# Nanobody variants against an RNA polymerase subunit H/Rpb5 domain protein

An isoleucine on a helix, flanked by phenylalanines and charged residues, marks the modelled binding site on the target, an RNA polymerase subunit H/Rpb5 C-terminal domain-containing protein from a viral metagenome. The binder is a 121-residue nanobody. All structures and binding effects are computed, and none has been tested experimentally.

Target sequence: MNNQKQTSFTVSKIYKSRKNLLTILEKRGFDISDYNNFGINEIQAMYVNKQLDMLLSKKNGKKIYVKYHVTHKNGSSTFPKLRDSHINDYIDDLYNLEEILNKEDELLIIVKDQNINKTLEEYMEFIFIKDNHYINILKIKELLFNILEHCMVPEHKILTEKEKEKIYEKYKIMQDSELPEISRFDPIAKVLGVRPGELCEITRSSKTSITSKYYRLCS

Starting nanobody: EVQLVESGGGLVKPGGSLRLSCAASGFAVSDRVMAWFRQAPGKEREFVSAIRPDGRTFYVDSVKGRFTISRDNAKNSLYLQMNSLRAEDTAVYYCAAVGSRRSSSAEYDYWGQGTLVTVSS

Numbering is sequential along each chain, not by an antibody scheme. The isoleucine, target I129, initially contacts binder V33, F47, F58, A106 and Y108. Each mutant is made from and compared with the incumbent, the best design so far.

## 1. Y59W

Binder Y59, in CDR2, only grazes target F126. The Y59W variant is predicted to bind worse and is dropped. No reliable pose emerges, so contacts cannot explain the cost of the larger ring.

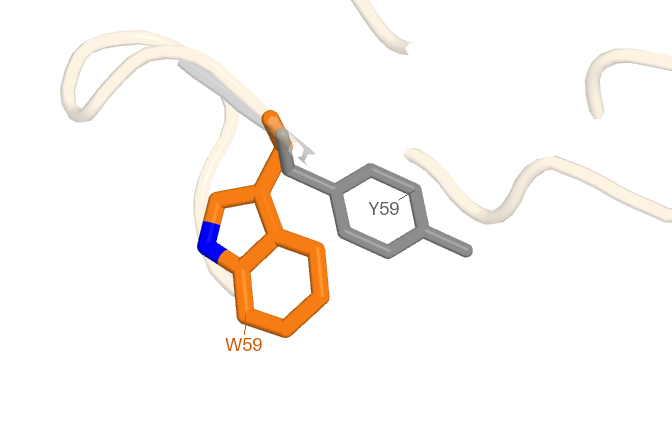
Y59W, with no target residue near enough to draw; close-ups show old side chains in gray, new ones in orange and target residues in blue. Throughout, dashed lines are the polar contacts of just the one model drawn; a bond that most other predictions lack is treated as absent in the text.

## 2. R52S+Y59F+R101K+S104D

In CDR2, R52 forms a salt bridge with target E125 and hydrogen-bonds to the target S219 backbone, while Y59 grazes target F126. In CDR3, R101 contacts target K164 and Y168, and S104 contacts target R195, P196 and E198.

The combination is computed to be strongly affinity-reducing and is discarded. Its pose is uncertain. Removing a positive charge and adding a negative one near target glutamates may contribute, but no swap is isolated.

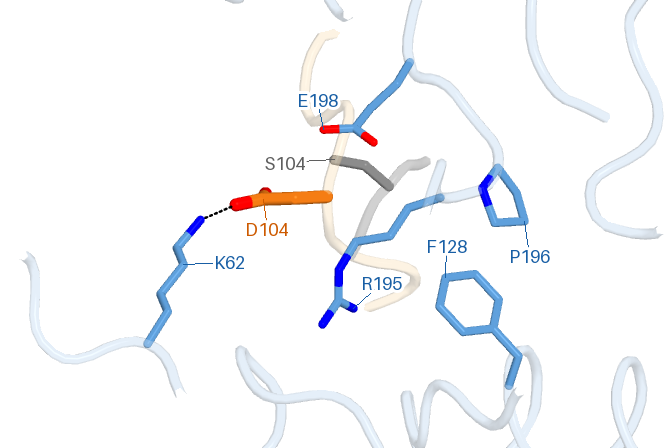
S104D with target K62, F128, R195, P196 and E198.

## 3. S100K

CDR3 residue S100 lightly touches target E161. Following S100K, the target is expected to be bound about as well as by the incumbent, which stays. The lysine finds no stable partner, suggesting that nearby acidic residues alone do not make a positive charge useful.

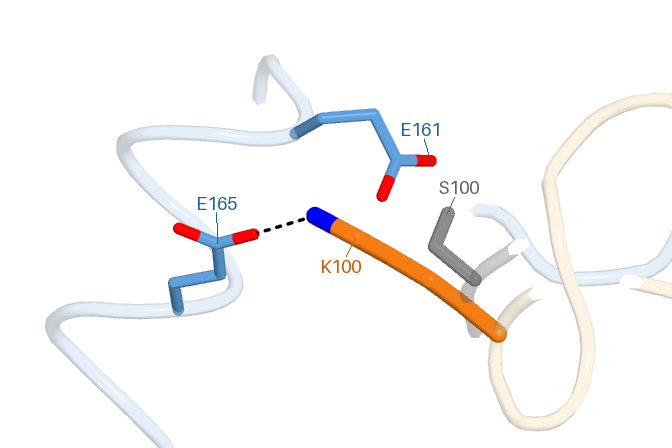
S100K with target E161 and E165.

## 4. A106S

A106, in CDR3, rests against target I129 and N132, and its backbone hydrogen-bonds to the latter. The A106S variant is predicted to bind about the same and is not kept. Serine retains the backbone bond, adds a hydrogen bond to target N132 and packs against target F128. Losses elsewhere in the loop, at target E161 and P196, may offset this.

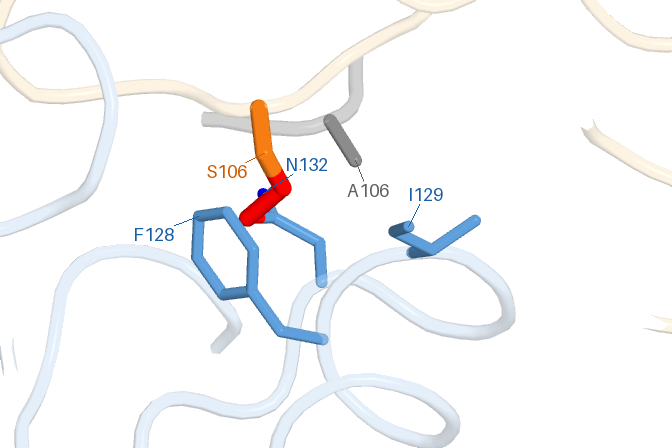
A106S with target F128, I129 and N132.

## 5. A50M+S100K+R101W+A106I

CDR2 residue A50 skims target I129, and S100 skims target E161. Binder R101 contacts target K164 and Y168, while A106 meets target I129 and N132. The modelled effect is strongly affinity-reducing, and the incumbent stands. Crowding by the larger side chains is plausible, but without a dependable pose the cause is unresolved.

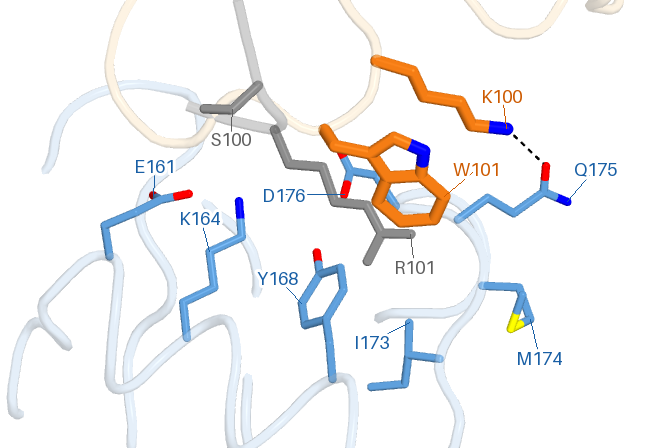
R101W and S100K with target residues including E161, K164 and Y168.

## 6. R102L

CDR3 residue R102 lies against target E161. After R102L, the target is expected to be held about as well as by the incumbent, so arginine stays. Leucine packs against target K164 and E165, while the loop loses a backbone bond to target P196 and packing with target N132. The positive charge appears dispensable.

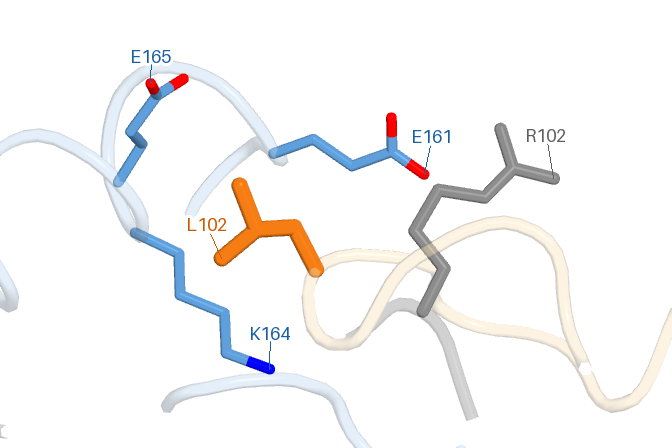
R102L with target E161, K164 and E165.

## 7. S104G

Binder S104 packs against target R195 and E198, and its backbone hydrogen-bonds to target R195 and P196. The S104G variant is predicted to bind better and becomes the incumbent.

Glycine keeps the backbone bonds without the packing. Binder V60 now reaches target K130, binder S103 replaces R102 against target E161, and A106 stops packing against target N132. Glycine's small size and backbone freedom may let CDR3 settle more comfortably.

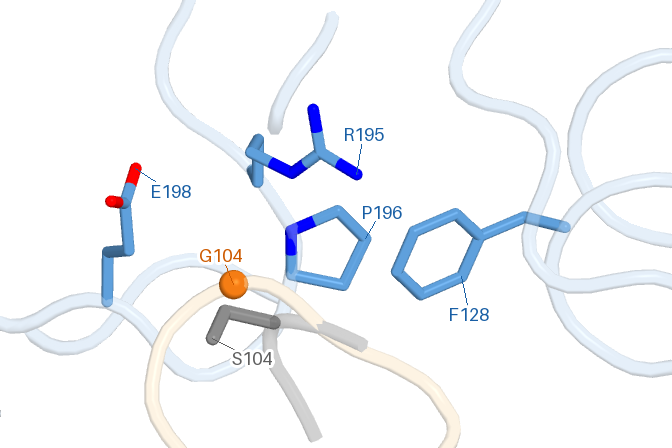
S104G with target F128, R195, P196 and E198.

## 8. R56K

CDR2 residue R56, initially paired with target E125, forms a salt bridge with target E122 in the incumbent. R56K is computed to be affinity-enhancing and is carried forward. Lysine pairs with target E125, and binder V33 regains contact with target I129. The shorter cation may better match the distance to this helix.

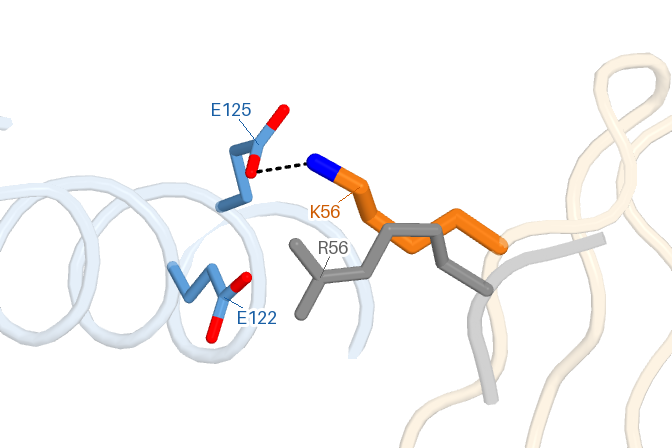
R56K with target E122 and E125.

## 9. F58I

The ring of F58, in CDR2, spans target E125, F126 and I129. Following F58I, the target is expected to be bound far worse than by the incumbent, which remains. Isoleucine still meets target F126 and I129 but misses E125, and binder R52 loses its packing against target I129. A broad ring probably covers this helix better than a branched chain.

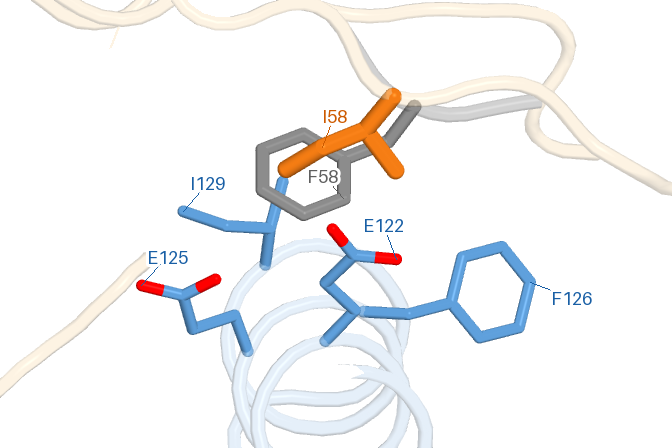
F58I with target E122, E125, F126 and I129.

## 10. G104V+A106L+E107N+Y108L

These swaps all lie in CDR3. G104 hydrogen-bonds to target R195 and P196, and A106 contacts target F128, I129 and N132. Binder E107 brushes target K103 and N132, while Y108 hydrogen-bonds to the target I129 backbone.

This variant is predicted to bind far worse and is dropped. It cannot be placed reliably. Valine may restrict the loop, and leucine lacks tyrosine's hydroxyl, but the effects cannot be separated.

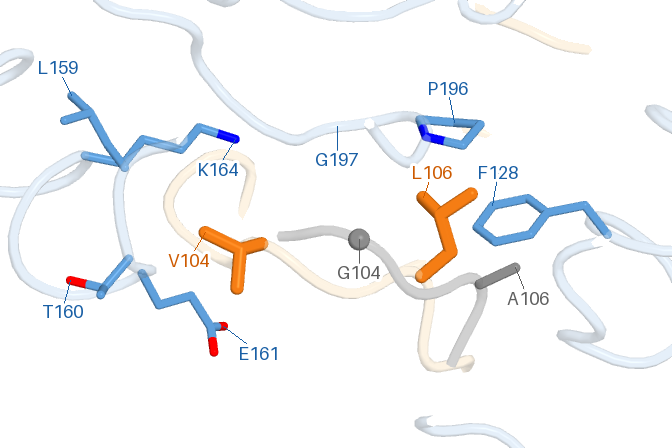
G104V and A106L laid onto the incumbent's pose, with target residues including F128, E161, K164 and P196.

## 11. A28T+R52E+F58Y+A106G

A28, in CDR1, has no lasting target contact. R52 pairs with target E125 and leans on target I129, F58 covers the same helix, and A106 contacts target F128, I129 and N132. The set is modelled as affinity-reducing and is not adopted.

Binder T28 stays unengaged and Y58 keeps the ring's contacts. E52 still packs against target I129 but cannot form the salt bridge. G106 retains only its backbone bond, and G104 loses its bond to target P196. Several swaps could share the cost.

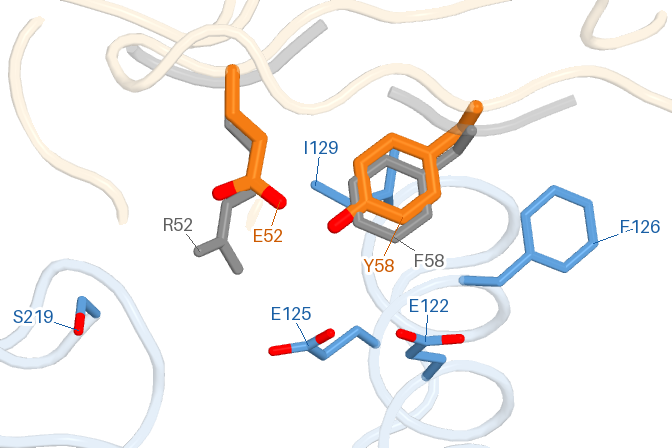
F58Y and R52E with target E122, E125, F126, I129 and S219.

## 12. F58Y

This swap adds a hydroxyl to the binder ring covering target E125, F126 and I129. With F58Y alone, the target is expected to be bound worse than by the incumbent, so phenylalanine stays. Tyrosine touches the same residues, leaving the decline unexplained.

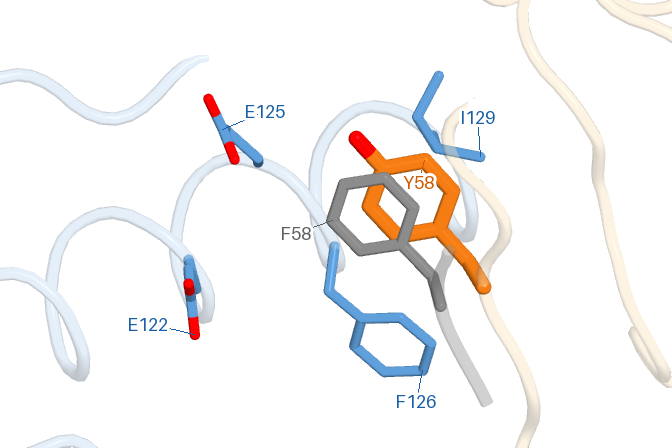
F58Y with target E122, E125, F126 and I129.

## 13. G104S

Serine returns in place of G104, whose backbone hydrogen-bonds to target R195 and P196. The G104S variant is predicted to bind worse, and glycine is retained. Serine here only packs against target E198. Because it made the backbone bonds in the starting design, it probably hinders the loop's fit without forbidding them.

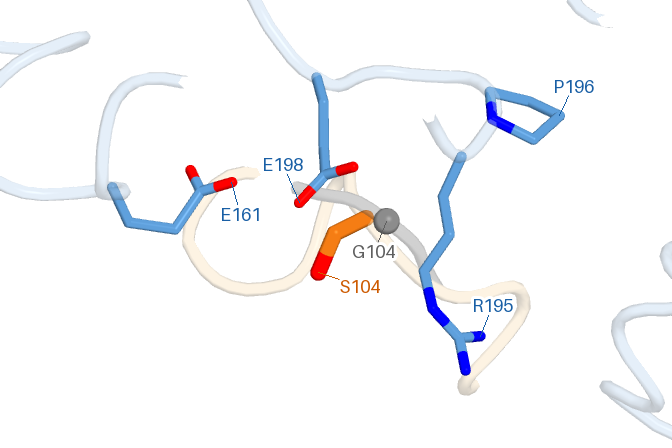
G104S with target E161, R195, P196 and E198.

## 14. R52H

Binder R52 bridges to target E125 and packs against target I129. R52H is computed to be strongly affinity-reducing and is discarded. Histidine, shorter and mostly neutral, loses the salt bridge and scarcely reaches target I129. Reach may matter more than charge, since the mutant containing R52E keeps that packing and suffers less.

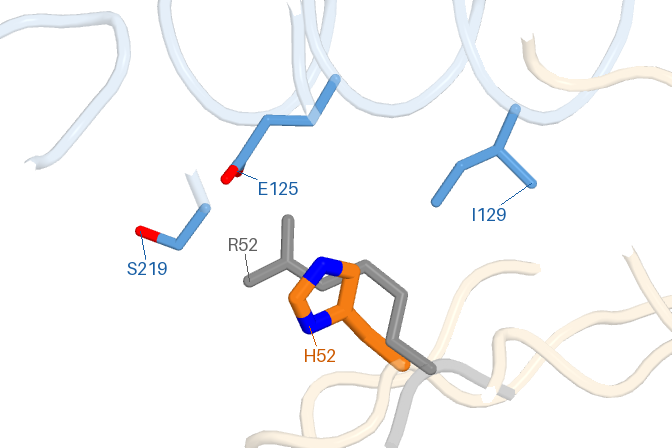
R52H with target E125, I129 and S219.

## 15. D31A+F58Y+R102Y+A106M

CDR1 residue D31 rests against target Q175, and F58 covers target E125, F126 and I129. Binder R102 only skims target E161, K164 and G197, while A106 contacts target F128, I129 and N132. Following these swaps, the target is expected to be bound better than by the incumbent, and all four are carried forward.

Binder A31 has no steady contact, and Y58 keeps the ring's partners. Y102 lies against target K164, E165 and Y168, and M106 packs against target F128, I129 and N132 while keeping its backbone bond. Binder S100 gains a hydrogen bond to target E161, and R101 one to the target M174 backbone. The binder loses R52's salt bridge, S103's packing with target E161 and G104's bond to target R195.

Broader CDR3 packing may outweigh these losses, though no single swap can be credited.

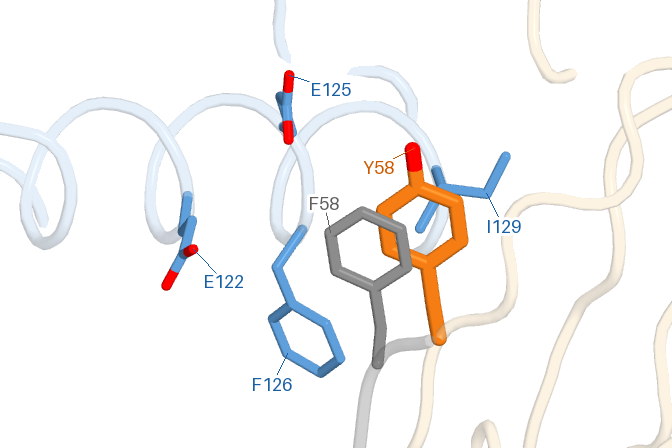
F58Y with target E122, E125, F126 and I129.

## 16. Y58F

Binder Y58 sits across target E125, F126 and I129. The Y58F variant is predicted to bind about the same, so tyrosine stays. Phenylalanine keeps those contacts, binder R52 recovers its salt bridge with target E125, and Y102 gains contact with target E161. The earlier preference for phenylalanine apparently depends on the surrounding sequence.

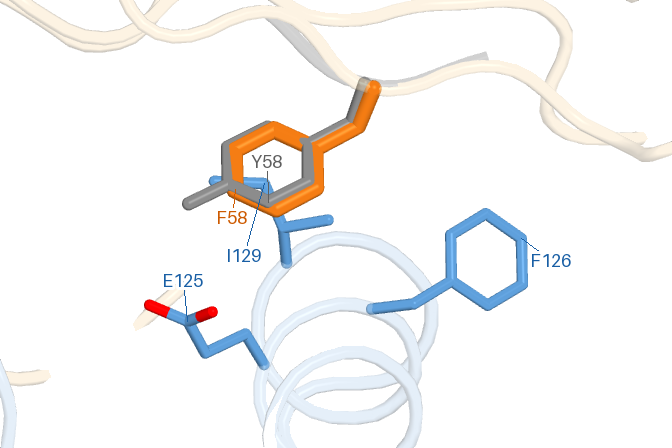
Y58F with target E125, F126 and I129.

## What the predictions favor

The best design overall is mutant 15, which carries D31A+R56K+F58Y+R102Y+S104G+A106M. It has a confidently modelled interface and is predicted to bind far better than the start.

Final nanobody: EVQLVESGGGLVKPGGSLRLSCAASGFAVSARVMAWFRQAPGKEREFVSAIRPDGKTYYVDSVKGRFTISRDNAKNSLYLQMNSLRAEDTAVYYCAAVGSRYSGSMEYDYWGQGTLVTVSS

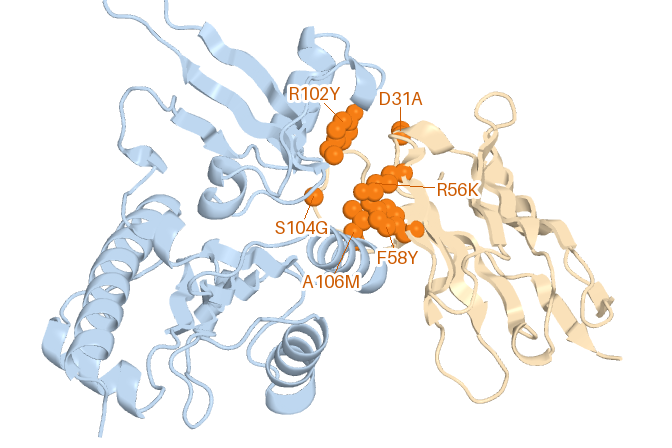
The final complex, with the target in pale blue, the binder in pale orange and side chains that differ from the start as orange spheres.

The predictions favor a binder that covers the target helix around I129, using binder V33, F47, R52, Y58 and M106, with Y108 hydrogen-bonding to the helix backbone. In CDR2, they prefer arginine's long chain at 52, lysine at 56 opposite target E125, and an aromatic ring at 58, where phenylalanine does at least as well as tyrosine.

In CDR3, they favor glycine at 104. Tyrosine at 102 and methionine at 106 broaden the packing, although their support comes only from a combined mutant. Binder D54 and E107 remain near like charges, target E181 and E104 respectively, at an unknown cost.

The predictions argue against histidine at binder position 52, isoleucine at 58, tryptophan at 59 and serine at 104. Less directly, because these swaps appear only in combinations, they also caution against aspartate or valine at 104.